# Designing a nanobody against CheC, one mutation at a time

The target is the chemotaxis protein CheY-P-specific phosphatase CheC from Cytophagales, and the binder is a nanobody. Residues are numbered sequentially along each chain as shown, not by an antibody scheme.

Target: MIADLNDSEMKVATKLIFDGLSMAKASMEQILQSPVSIEQIDYVNAELETSRFGGANQDVHLIKTELMGELKGTSHLIFSEKEVSKLYEACLPEKIVKDDSKESMIMKLGFLTEIDNMVSAAVITEFSNFLGVEIYGNVPSLKVLKATELNDFIDKESSEFESMIHFKAVLHGKELDICPDFIWVFHNKFVDKIKDLV

Starting nanobody: QVQLVESGGGLVQAGASLRLSCAASGSIDDNIFGVLGWYRQAPGKQRELVAAILVKFGKINYADSVKGRFTISRDRAKNMVYLQMNSLKPEDTAVYYCNFLYLRGGPVYDSWGQGTQVTVSS

Modelled complex:
């Protein structure tokens, strides 16, 4: 939660976040070769509804990048099963998409982690430049969860940083009809860096 | 950061062919995740995709306006990217840029060449 920021500090924080999301959007557009828009930025509530994924028992792909260096945090890029299928069809050769082999599955899951890797790295690079700090993303990890488990999973990860979930955004790919959720959780040291810039 | 240099532009008549080349200063290994391709910008217009390869995974995308006429290809040993442009139209007149958006060691890099002019006379 960005509860300790005054109006001037909040302006800096929202500019930082929007500039980072703009870099993520641009990277995603190049990967997808189609327009992406930033939607539904929520700085207070990052809760996800299971209806978004088609129900509580639906599988969800969550790709996590840990922020390392002078600041700590995590990013989460979240796709429904339908969105994963749309991404494979749009972005991978048809031969790979139709193949059910172990080798093709490794490529498919690897592709999802590379999307998160680039999108998260674009944000981290912008944060590093904006704040004047050395930070980088760790190797992404992919987890398949039930939709009903998502909020508890993210909350459990957040408690390790004495931090609050700071924002959720949707990266809407209109042509593919996908709306992945992009959730960032920051360590409280981010607040200190924001205050230093005011 | 990989440096990119385009060549092969020029003035041609409608219906002609041209082949653009892009030399990369370093190896573009197929294990590097990125988007490698050609963009163009006509006077007074925004830069637009022409053709791109999703490196590592192999998908090739073309703009609708060039499908069936243009072909992107690579020579991996020479670190070259090519754009074969057939059946050229006056509407293809633009500066053509080679671009590589990629990950290396954490940071994202977005490398652009200086561009090469293609002019198609009617």
């Amino acid at each position: 939660m960005i509860a300790d920021l005054n109006d001037s500090e909040m302006k800096v924080a929202t500019k930082l976040i929007f500039d980072g999301l703009s870099m993520a959007k641009a990277s995603m557009e190049q990967i997808l070769q189609s327009p992406v828009s930033i939607e539904q930025i929520d700085y207070v509530n990052a809760e996800l509804e299971t209806s978004r994924f088609g129900g509580a028992n639906q599988d969800v792909h969550l790709i996590k990048t840990e922020l390392m260096g002078e600041l700590k945090g995590t990013s989460h890029l979240i796709f429904s099963e339908k969105e994963v299928s749309k991404l494979y069809e749009a972005c991978l050769p048809e031969k790979i998409v139709k193949d059910d082999s172990k080798e093709s599955m490794i490529m498919k899951l690897g592709f999802l982690t590379e999307i998160d890797n680039m999108v998260s790295a674009a944000v981290i690079t912008e944060f590093s430049n904006f704040l004047g700090v050395e930070i980088y993303g760790n190797v992404p990890s992919l987890k398949v969860l039930k939709a009903t488990e998502l909020n508890d999973f993210i909350d459990k990860e957040s408690s390790e940083f004495e931090s609050m979930i700071h924002f959720k955004a949707v990266l809407h790919g209109k042509e593919l009809d996908i709306c992945p959720d992009f959730i960032w959780v920051f360590h409280n040291k981010f607040v200190d860096k924001i205050k230093d810039l005011v | 950061q990989v440096q990119l240099v385009e060549s092969g532009g020029g003035l041609v008549q409608a219906g002609a062919s041209l082949r653009l080349s892009c030399a990369a200063s370093g190896s573009i290994d197929d294990n590097i995740f990125g988007v490698l391709g050609w963009y163009r910008q006509a006077p007074g217009k925004q830069r637009e995709l022409v053709a791109a390869i999703l490196v590592k995974f192999g998908k090739i995308n073309y703009a609708d306006s060039v499908k069936g006429r243009f072909t992107i290809s690579r020579d991996r040993a020479k670190n070259m990217v090519y754009l074969q442009m057939n059946s050229l139209k006056p509407e293809d007149t633009a500066v053509y840029y080679c671009n590589f958006l990629y990950l290396r060691g954490g940071p994202v890099y977005d490398s652009w060449g200086q561009g090469t002019q293609v002019t198609v006379s009617s």

Every structure and outcome below is computed, a model's prediction that no experiment has tested.

## Round 1: Leu103→Glu

What is the expected binding outcome of Leu103→Glu, in CDR3 of the starting design?

Result: Probably diminished binding, by a wide margin; the starting design remains the incumbent. Leu103 sits against Asn117 and Met118 on a target helix. With Glu there, the model finds no placement it trusts, so new contacts can't be read. A likely reason is that a charged side chain is a poor replacement for a greasy one beside Met118.

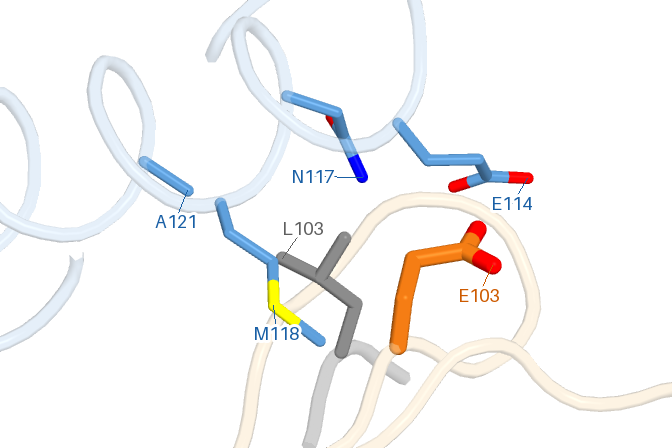
Leu103→Glu with target residues Glu114, Asn117, Met118 and Ala121; the old side chain is gray, the new one orange and the target blue. Each close-up shows one of several predicted models, with close polar atoms joined by dashes; the text follows the consensus of the predictions, so the two can differ.

## Round 2: Asn61→Asp

True or false: Asn61→Asp, in CDR2, makes the nanobody a weaker binder of the target.

Result: True, it is predicted to become weaker, and the incumbent stays. Asn61 rests against Gln33 in a target loop. The Asp version gives no reliable pose. Asn and Asp are nearly the same size, so the added negative charge is the likelier problem, though the contacts can't show how it does harm.

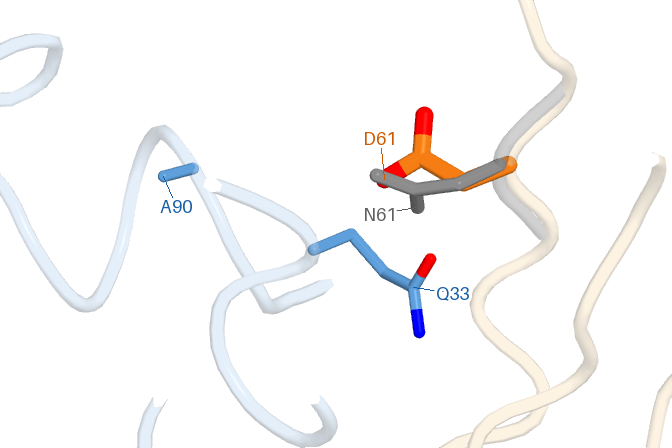
Asn61→Asp, laid onto the earlier design's pose, with target residues Gln33 and Ala90.

## Round 3: Ala52→Ser

Would Ala52→Ser, in CDR2, be a gain or a loss for binding to the target?

Result: A gain, by prediction, and the Ser52 design becomes the incumbent. The contacts don't explain it. Residue 52 only grazes the target's Gln33 before and after. Elsewhere, the binder's Leu54 loses its contact with Cys91, and the Lys59 side chain loses a hydrogen bond to the backbone of Ala90. Serine adds a small polar group, but its benefit isn't visible here.

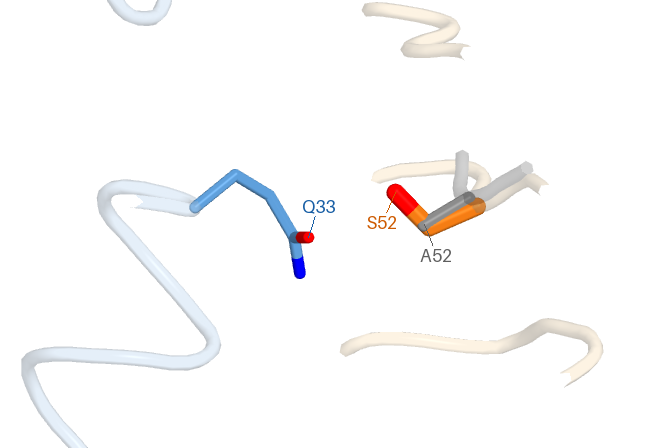
Ala52→Ser with target residue Gln33.

## Round 4: Leu101→Lys

Could Leu101→Lys, in CDR3, weaken the interaction with the target?

Result: Yes, it likely weakens it, and severely; the incumbent is unchanged. Leu101 packs on Ser27, Gln30 and Met118, all on target helices. The lysine variant yields no dependable pose, so its contacts are unknown. Losing a greasy side chain near Met118 may be part of the cost.

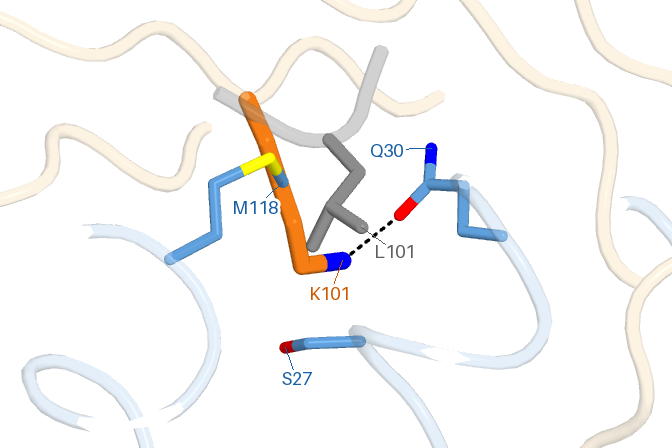
Leu101→Lys with target residues Ser27, Gln30 and Met118.

## Round 5: Leu101→Lys with Leu103→Val

What is the expected binding outcome of making Leu101→Lys and Leu103→Val together, both in CDR3?

Result: Probably improved binding, and the pair is carried forward. Lys101 now hydrogen-bonds to the target's Ser27 and packs on Ser27 and Gln30, giving up Met118. Val103 keeps the contacts Leu103 had, with Asn117 and Met118. The binder's Val108 loses its contact with Met118.

The same lysine looked harmful in Round 4, so its value seems to depend on its partner. The smaller valine may leave room for a different fit, but Leu103→Val isn't tested alone, so the two can't be credited separately.

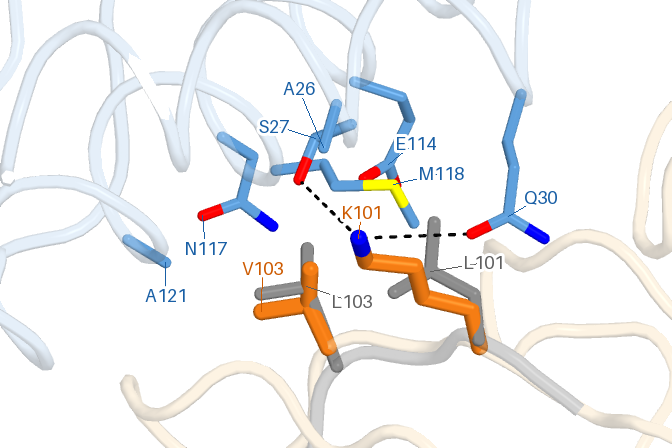
Leu101→Lys and Leu103→Val with target residues Ala26, Ser27, Gln30, Glu114, Asn117, Met118 and Ala121.

## Round 6: Phe57→Ile

True or false: Phe57→Ile, in CDR2, makes the nanobody a weaker binder of the target.

Result: True, it is predicted to become much weaker, so the incumbent holds. Phe57 touches five target residues: Leu92, Met107, Gly110, Phe111 and Glu114. With isoleucine, no confident placement emerges. Isoleucine is still greasy, so the likely loss is the size and flat aromatic ring of phenylalanine.

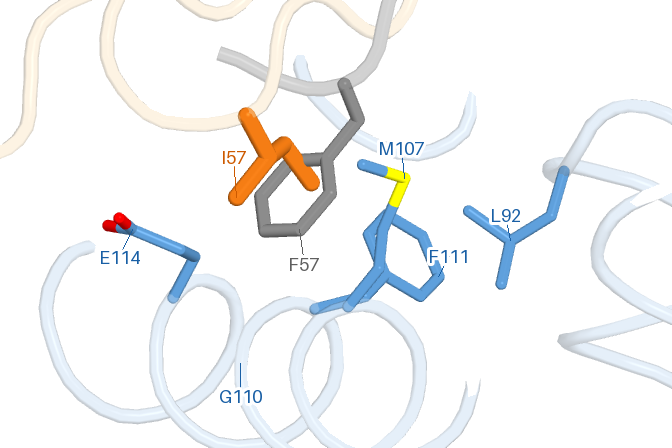
Phe57→Ile with target residues Leu92, Met107, Gly110, Phe111 and Glu114.

## Round 7: Gly106→Pro

Would Gly106→Pro, in CDR3, be a gain or a loss for binding to the target?

Result: A loss, and a large one by prediction; the incumbent stays. Gly106 lightly touches Ala121 and Gly137. Proline packs on Tyr136 instead. Leu54 picks up Cys91, while Phe57 loses Gly110. The extra contact doesn't pay, perhaps because proline brings bulk to a spot that had no side chain.

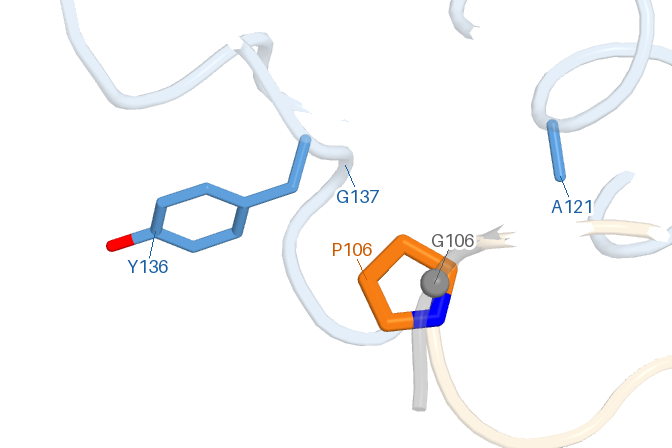
Gly106→Pro with target residues Ala121, Tyr136 and Gly137.

## Round 8: Leu54→Asn

Could Leu54→Asn, in CDR2, weaken the interaction with the target?

Result: Yes, it likely weakens it a great deal, and the mutation is dropped. In the incumbent, Leu54 packs on the target's Phe111. The asparagine variant has no pose worth reading. A polar side chain is probably a poor partner for that aromatic ring.

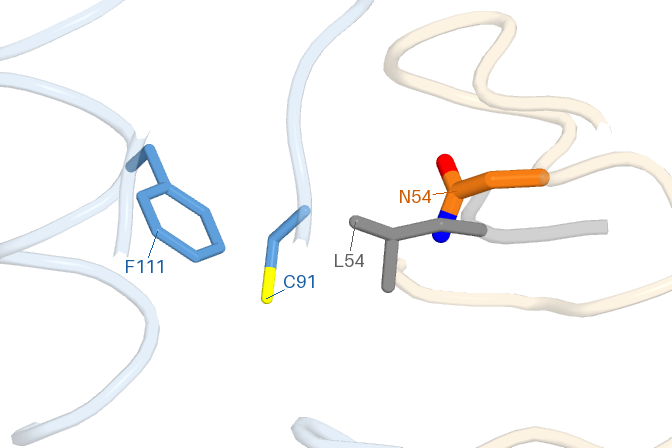
Leu54→Asn with target residues Cys91 and Phe111.

## Round 9: Ser52→Ile with Lys101→Arg

What is the expected binding outcome of combining Ser52→Ile in CDR2 with Lys101→Arg in CDR3?

Result: Probably much diminished binding; the incumbent is kept. Ile52 now packs on Gln33, which Ser52 only grazed. Arg101 hydrogen-bonds to both Ser27 and Gln30, but the binder's Asn99 loses its own hydrogen bond to Gln30. On paper the contacts look roughly even, so they don't account for such a large drop, and neither mutation can be singled out.

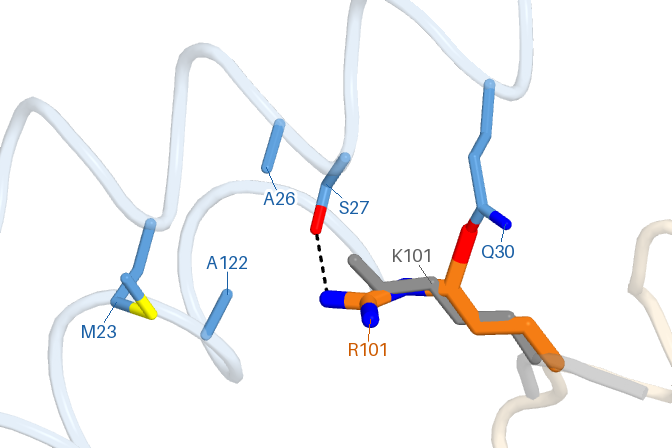
Lys101→Arg with target residues Met23, Ala26, Ser27, Gln30 and Ala122.

## Round 10: Gly106→Glu

True or false: Gly106→Glu, in CDR3, makes the nanobody a weaker binder of the target.

Result: True, it is predicted to become far weaker, leaving the incumbent in place. Like proline in Round 7, Glu106 packs on the target's Tyr136, and again the contact brings no benefit. The shared feature is a side chain where glycine has none, which makes bulk a plausible cause.

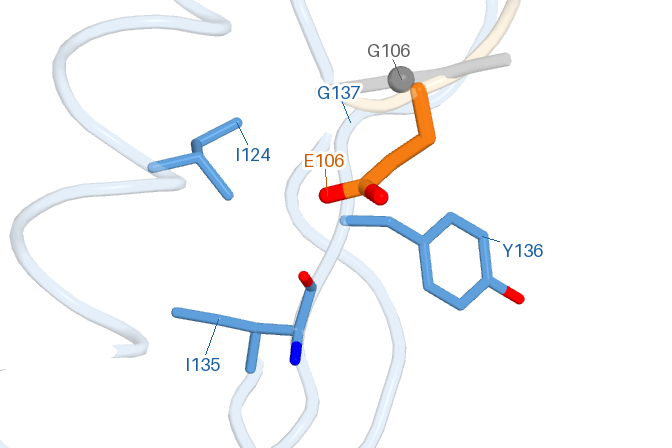
Gly106→Glu with target residues Ile124, Ile135, Tyr136 and Gly137.

## Round 11: Pro107→Val

Would Pro107→Val, in CDR3, be a gain or a loss for binding to the target?

Result: A gain, by prediction, and Val107 joins the incumbent. Pro107 skims Ala121 and Thr125; Val107 skims those two plus Ile135 and Tyr136. Nearby, the backbones of the binder's Gly106 and the target's Gly137 now hydrogen-bond. Lys56 packs on Glu114, and Val108 regains Met118. Swapping out rigid proline may let the loop settle better against the target.

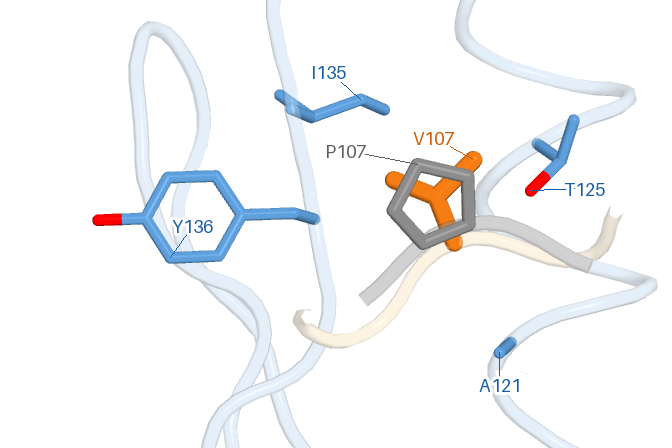
Pro107→Val with target residues Ala121, Thr125, Ile135 and Tyr136.

## Round 12: Leu54→Thr

Could Leu54→Thr, in CDR2, weaken the interaction with the target?

Result: Yes, it likely weakens it sharply, and the incumbent stands. Leu54 still packs on Phe111 before the change, and the threonine variant can't be placed with confidence. Threonine, like the asparagine of Round 8, is more polar than leucine, which probably suits Phe111 less well.

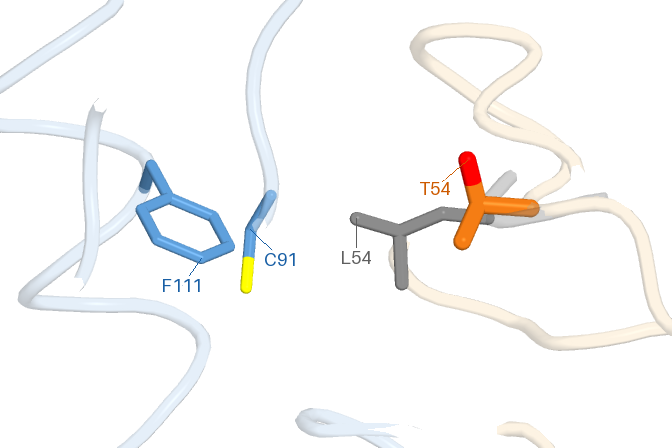
Leu54→Thr with target residues Cys91 and Phe111.

## Round 13: Phe33→Val

What is the expected binding outcome of Phe33→Val, in CDR1?

Result: Probably much diminished binding, so the mutation is not kept. Phe33 packs on Ile31, Phe111, Glu114 and Met118. Val33 loses the first two and gains Asn117. The binder's Lys56 loses its salt bridge with Glu114, and Val108 loses Met118. New contacts do appear: Leu54 with Ile31, Val103 with Ala121, and the Lys59 side chain with the backbone of Ala90. They don't seem to compensate, probably because valine is too small to fill phenylalanine's place.

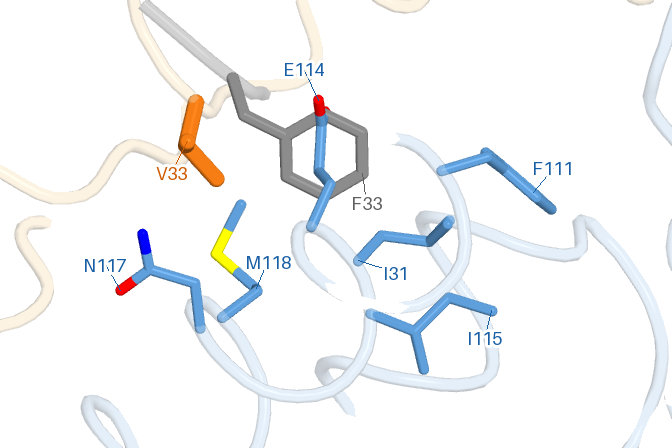
Phe33→Val with target residues Ile31, Phe111, Glu114, Ile115, Asn117 and Met118.

## Round 14: Val107→Ile

True or false: Val107→Ile, in CDR3, makes the nanobody a weaker binder of the target.

Result: False; its predicted binding barely shifts, and the incumbent keeps Val107. Ile107 packs on Tyr136, where valine only brushed past. The two side chains are both greasy and differ by a single carbon, which fits so small an effect.

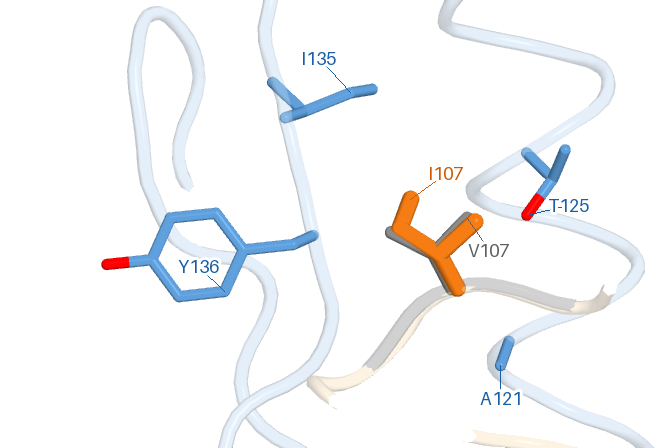
Val107→Ile with target residues Ala121, Thr125, Ile135 and Tyr136.

## Round 15: Phe33→Lys

Would Phe33→Lys, in CDR1, be a gain or a loss for binding to the target?

Result: A loss, predicted to be large, and the incumbent is untouched. The model offers no trustworthy pose for Lys33. Glu114 is close by and carries the opposite charge, but that evidently isn't enough. Lysine lacks the aromatic ring that meets Ile31, Phe111 and Met118, a likely reason for the drop.

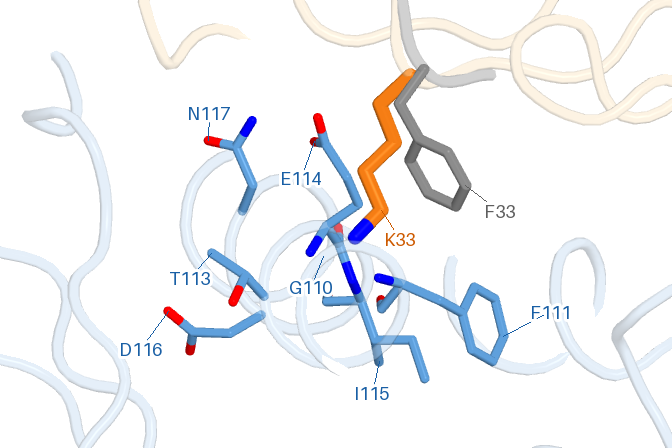
Phe33→Lys, laid onto the earlier design's pose, with target residues Gly110, Phe111, Thr113, Glu114, Ile115, Asp116 and Asn117.

## Round 16: Phe33→Ile with Val107→Ile

Could Phe33→Ile in CDR1, made together with Val107→Ile in CDR3, weaken the interaction with the target?

Result: Yes, it likely weakens it heavily, and neither mutation is kept. Ile33 touches Glu114, Asn117 and Met118, just as Val33 did, and misses Ile31 and Phe111. Lys56 loses its contact and salt bridge with Glu114, and Tyr39 loses its hydrogen bond to Gln30. Val107→Ile alone was predicted to be neutral in Round 14, so Phe33→Ile is the likelier source of the loss.

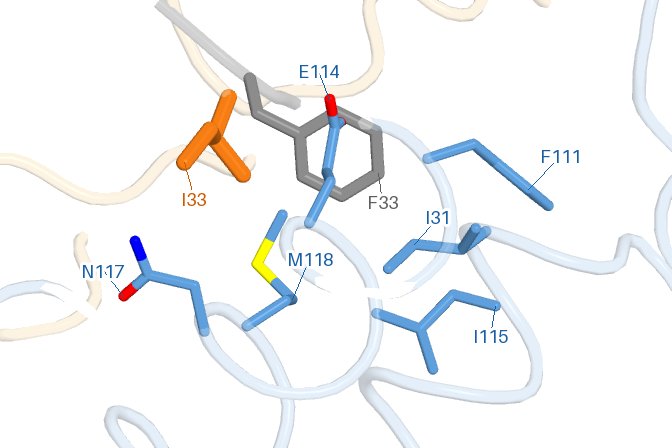
Phe33→Ile with target residues Ile31, Phe111, Glu114, Ile115, Asn117 and Met118.

## Round 17: Gly106→Val

What is the expected binding outcome of Gly106→Val, in CDR3?

Result: Probably far weaker binding, and the incumbent stays. Val106 packs on Gly137 and Val139, but the backbone hydrogen bond with Gly137 disappears. Farther away, Val35 loses Ile31, Lys56 loses its packing on Glu114, and Phe57 loses Gly110. Even a modest side chain here may push the loop out of its best fit.

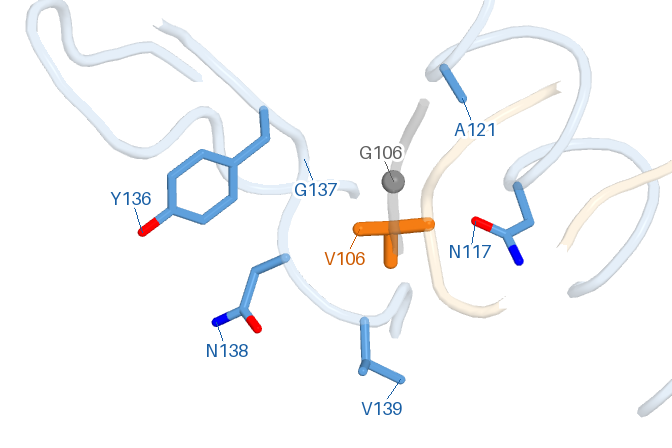
Gly106→Val with target residues Asn117, Ala121, Tyr136, Gly137, Asn138 and Val139.

## Round 18: Lys101→Gln with Gly106→Tyr

True or false: Lys101→Gln and Gly106→Tyr, both in CDR3, together make the nanobody a weaker binder of the target.

Result: True, it is predicted to become much weaker, and the incumbent survives. Tyr106 reaches five target residues, from Asn117 to Pro140, yet the Gly106 backbone bond to Gly137 is gone. Gln101 swaps Ser27 for Gln30 and Met118. The same three distant contacts vanish as in Round 17. The pair can't be split, though bulk at position 106 is again a reasonable suspect.

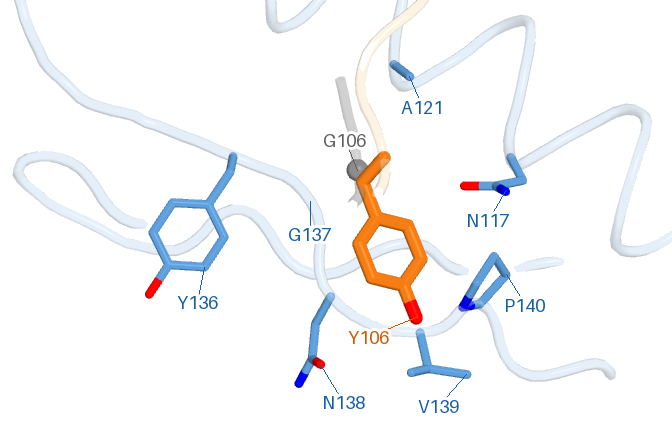
Gly106→Tyr with target residues Asn117, Ala121, Tyr136, Gly137, Asn138, Val139 and Pro140.

## The final design

The best design is the one from Round 11. It carries Ala52→Ser, Leu101→Lys, Leu103→Val and Pro107→Val, and it is predicted to bind far better than the starting nanobody.

Final nanobody: QVQLVESGGGLVQAGASLRLSCAASGSIDDNIFGVLGWYRQAPGKQRELVASILVKFGKINYADSVKGRFTISRDRAKNMVYLQMNSLKPEDTAVYYCNFKYVRGGVVYDSWGQGTQVTVSS

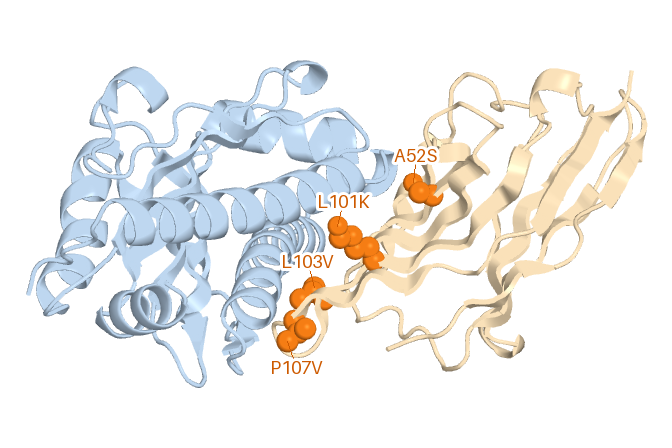
The whole final complex, with the target in pale blue, the binder in pale orange and the side chains that differ from the start as orange spheres.

## What this target wants from a binder

The predictions favor greasy side chains of the right size against the target's helices. Positions 33 and 57 both call for phenylalanine. Smaller greasy residues are predicted to cost a lot at either, as is lysine at 33. Position 54 favors leucine over polar asparagine or threonine, facing Phe111.

In CDR3, position 103 suits a greasy residue and not glutamate. Lysine at 101, reaching Ser27, is favored only alongside Val103; arginine and glutamine there were tried only with other mutations, so their own effects stay open. Position 106 should remain glycine: all four replacements are predicted to do badly, though tyrosine came with a second change. Next door, valine at 107 is preferred to proline, and isoleucine does about as well.

At the CDR2 edge near Gln33, the predictions favor serine over alanine at 52 and asparagine over aspartate at 61. Lys56 was never mutated, but its salt bridge with Glu114 looks worth protecting, since it disappears in both Phe33 variants that could be modelled with confidence.

The broader lesson is that more contacts don't guarantee a better prediction. Several mutations at Gly106 gained them and still fell far behind.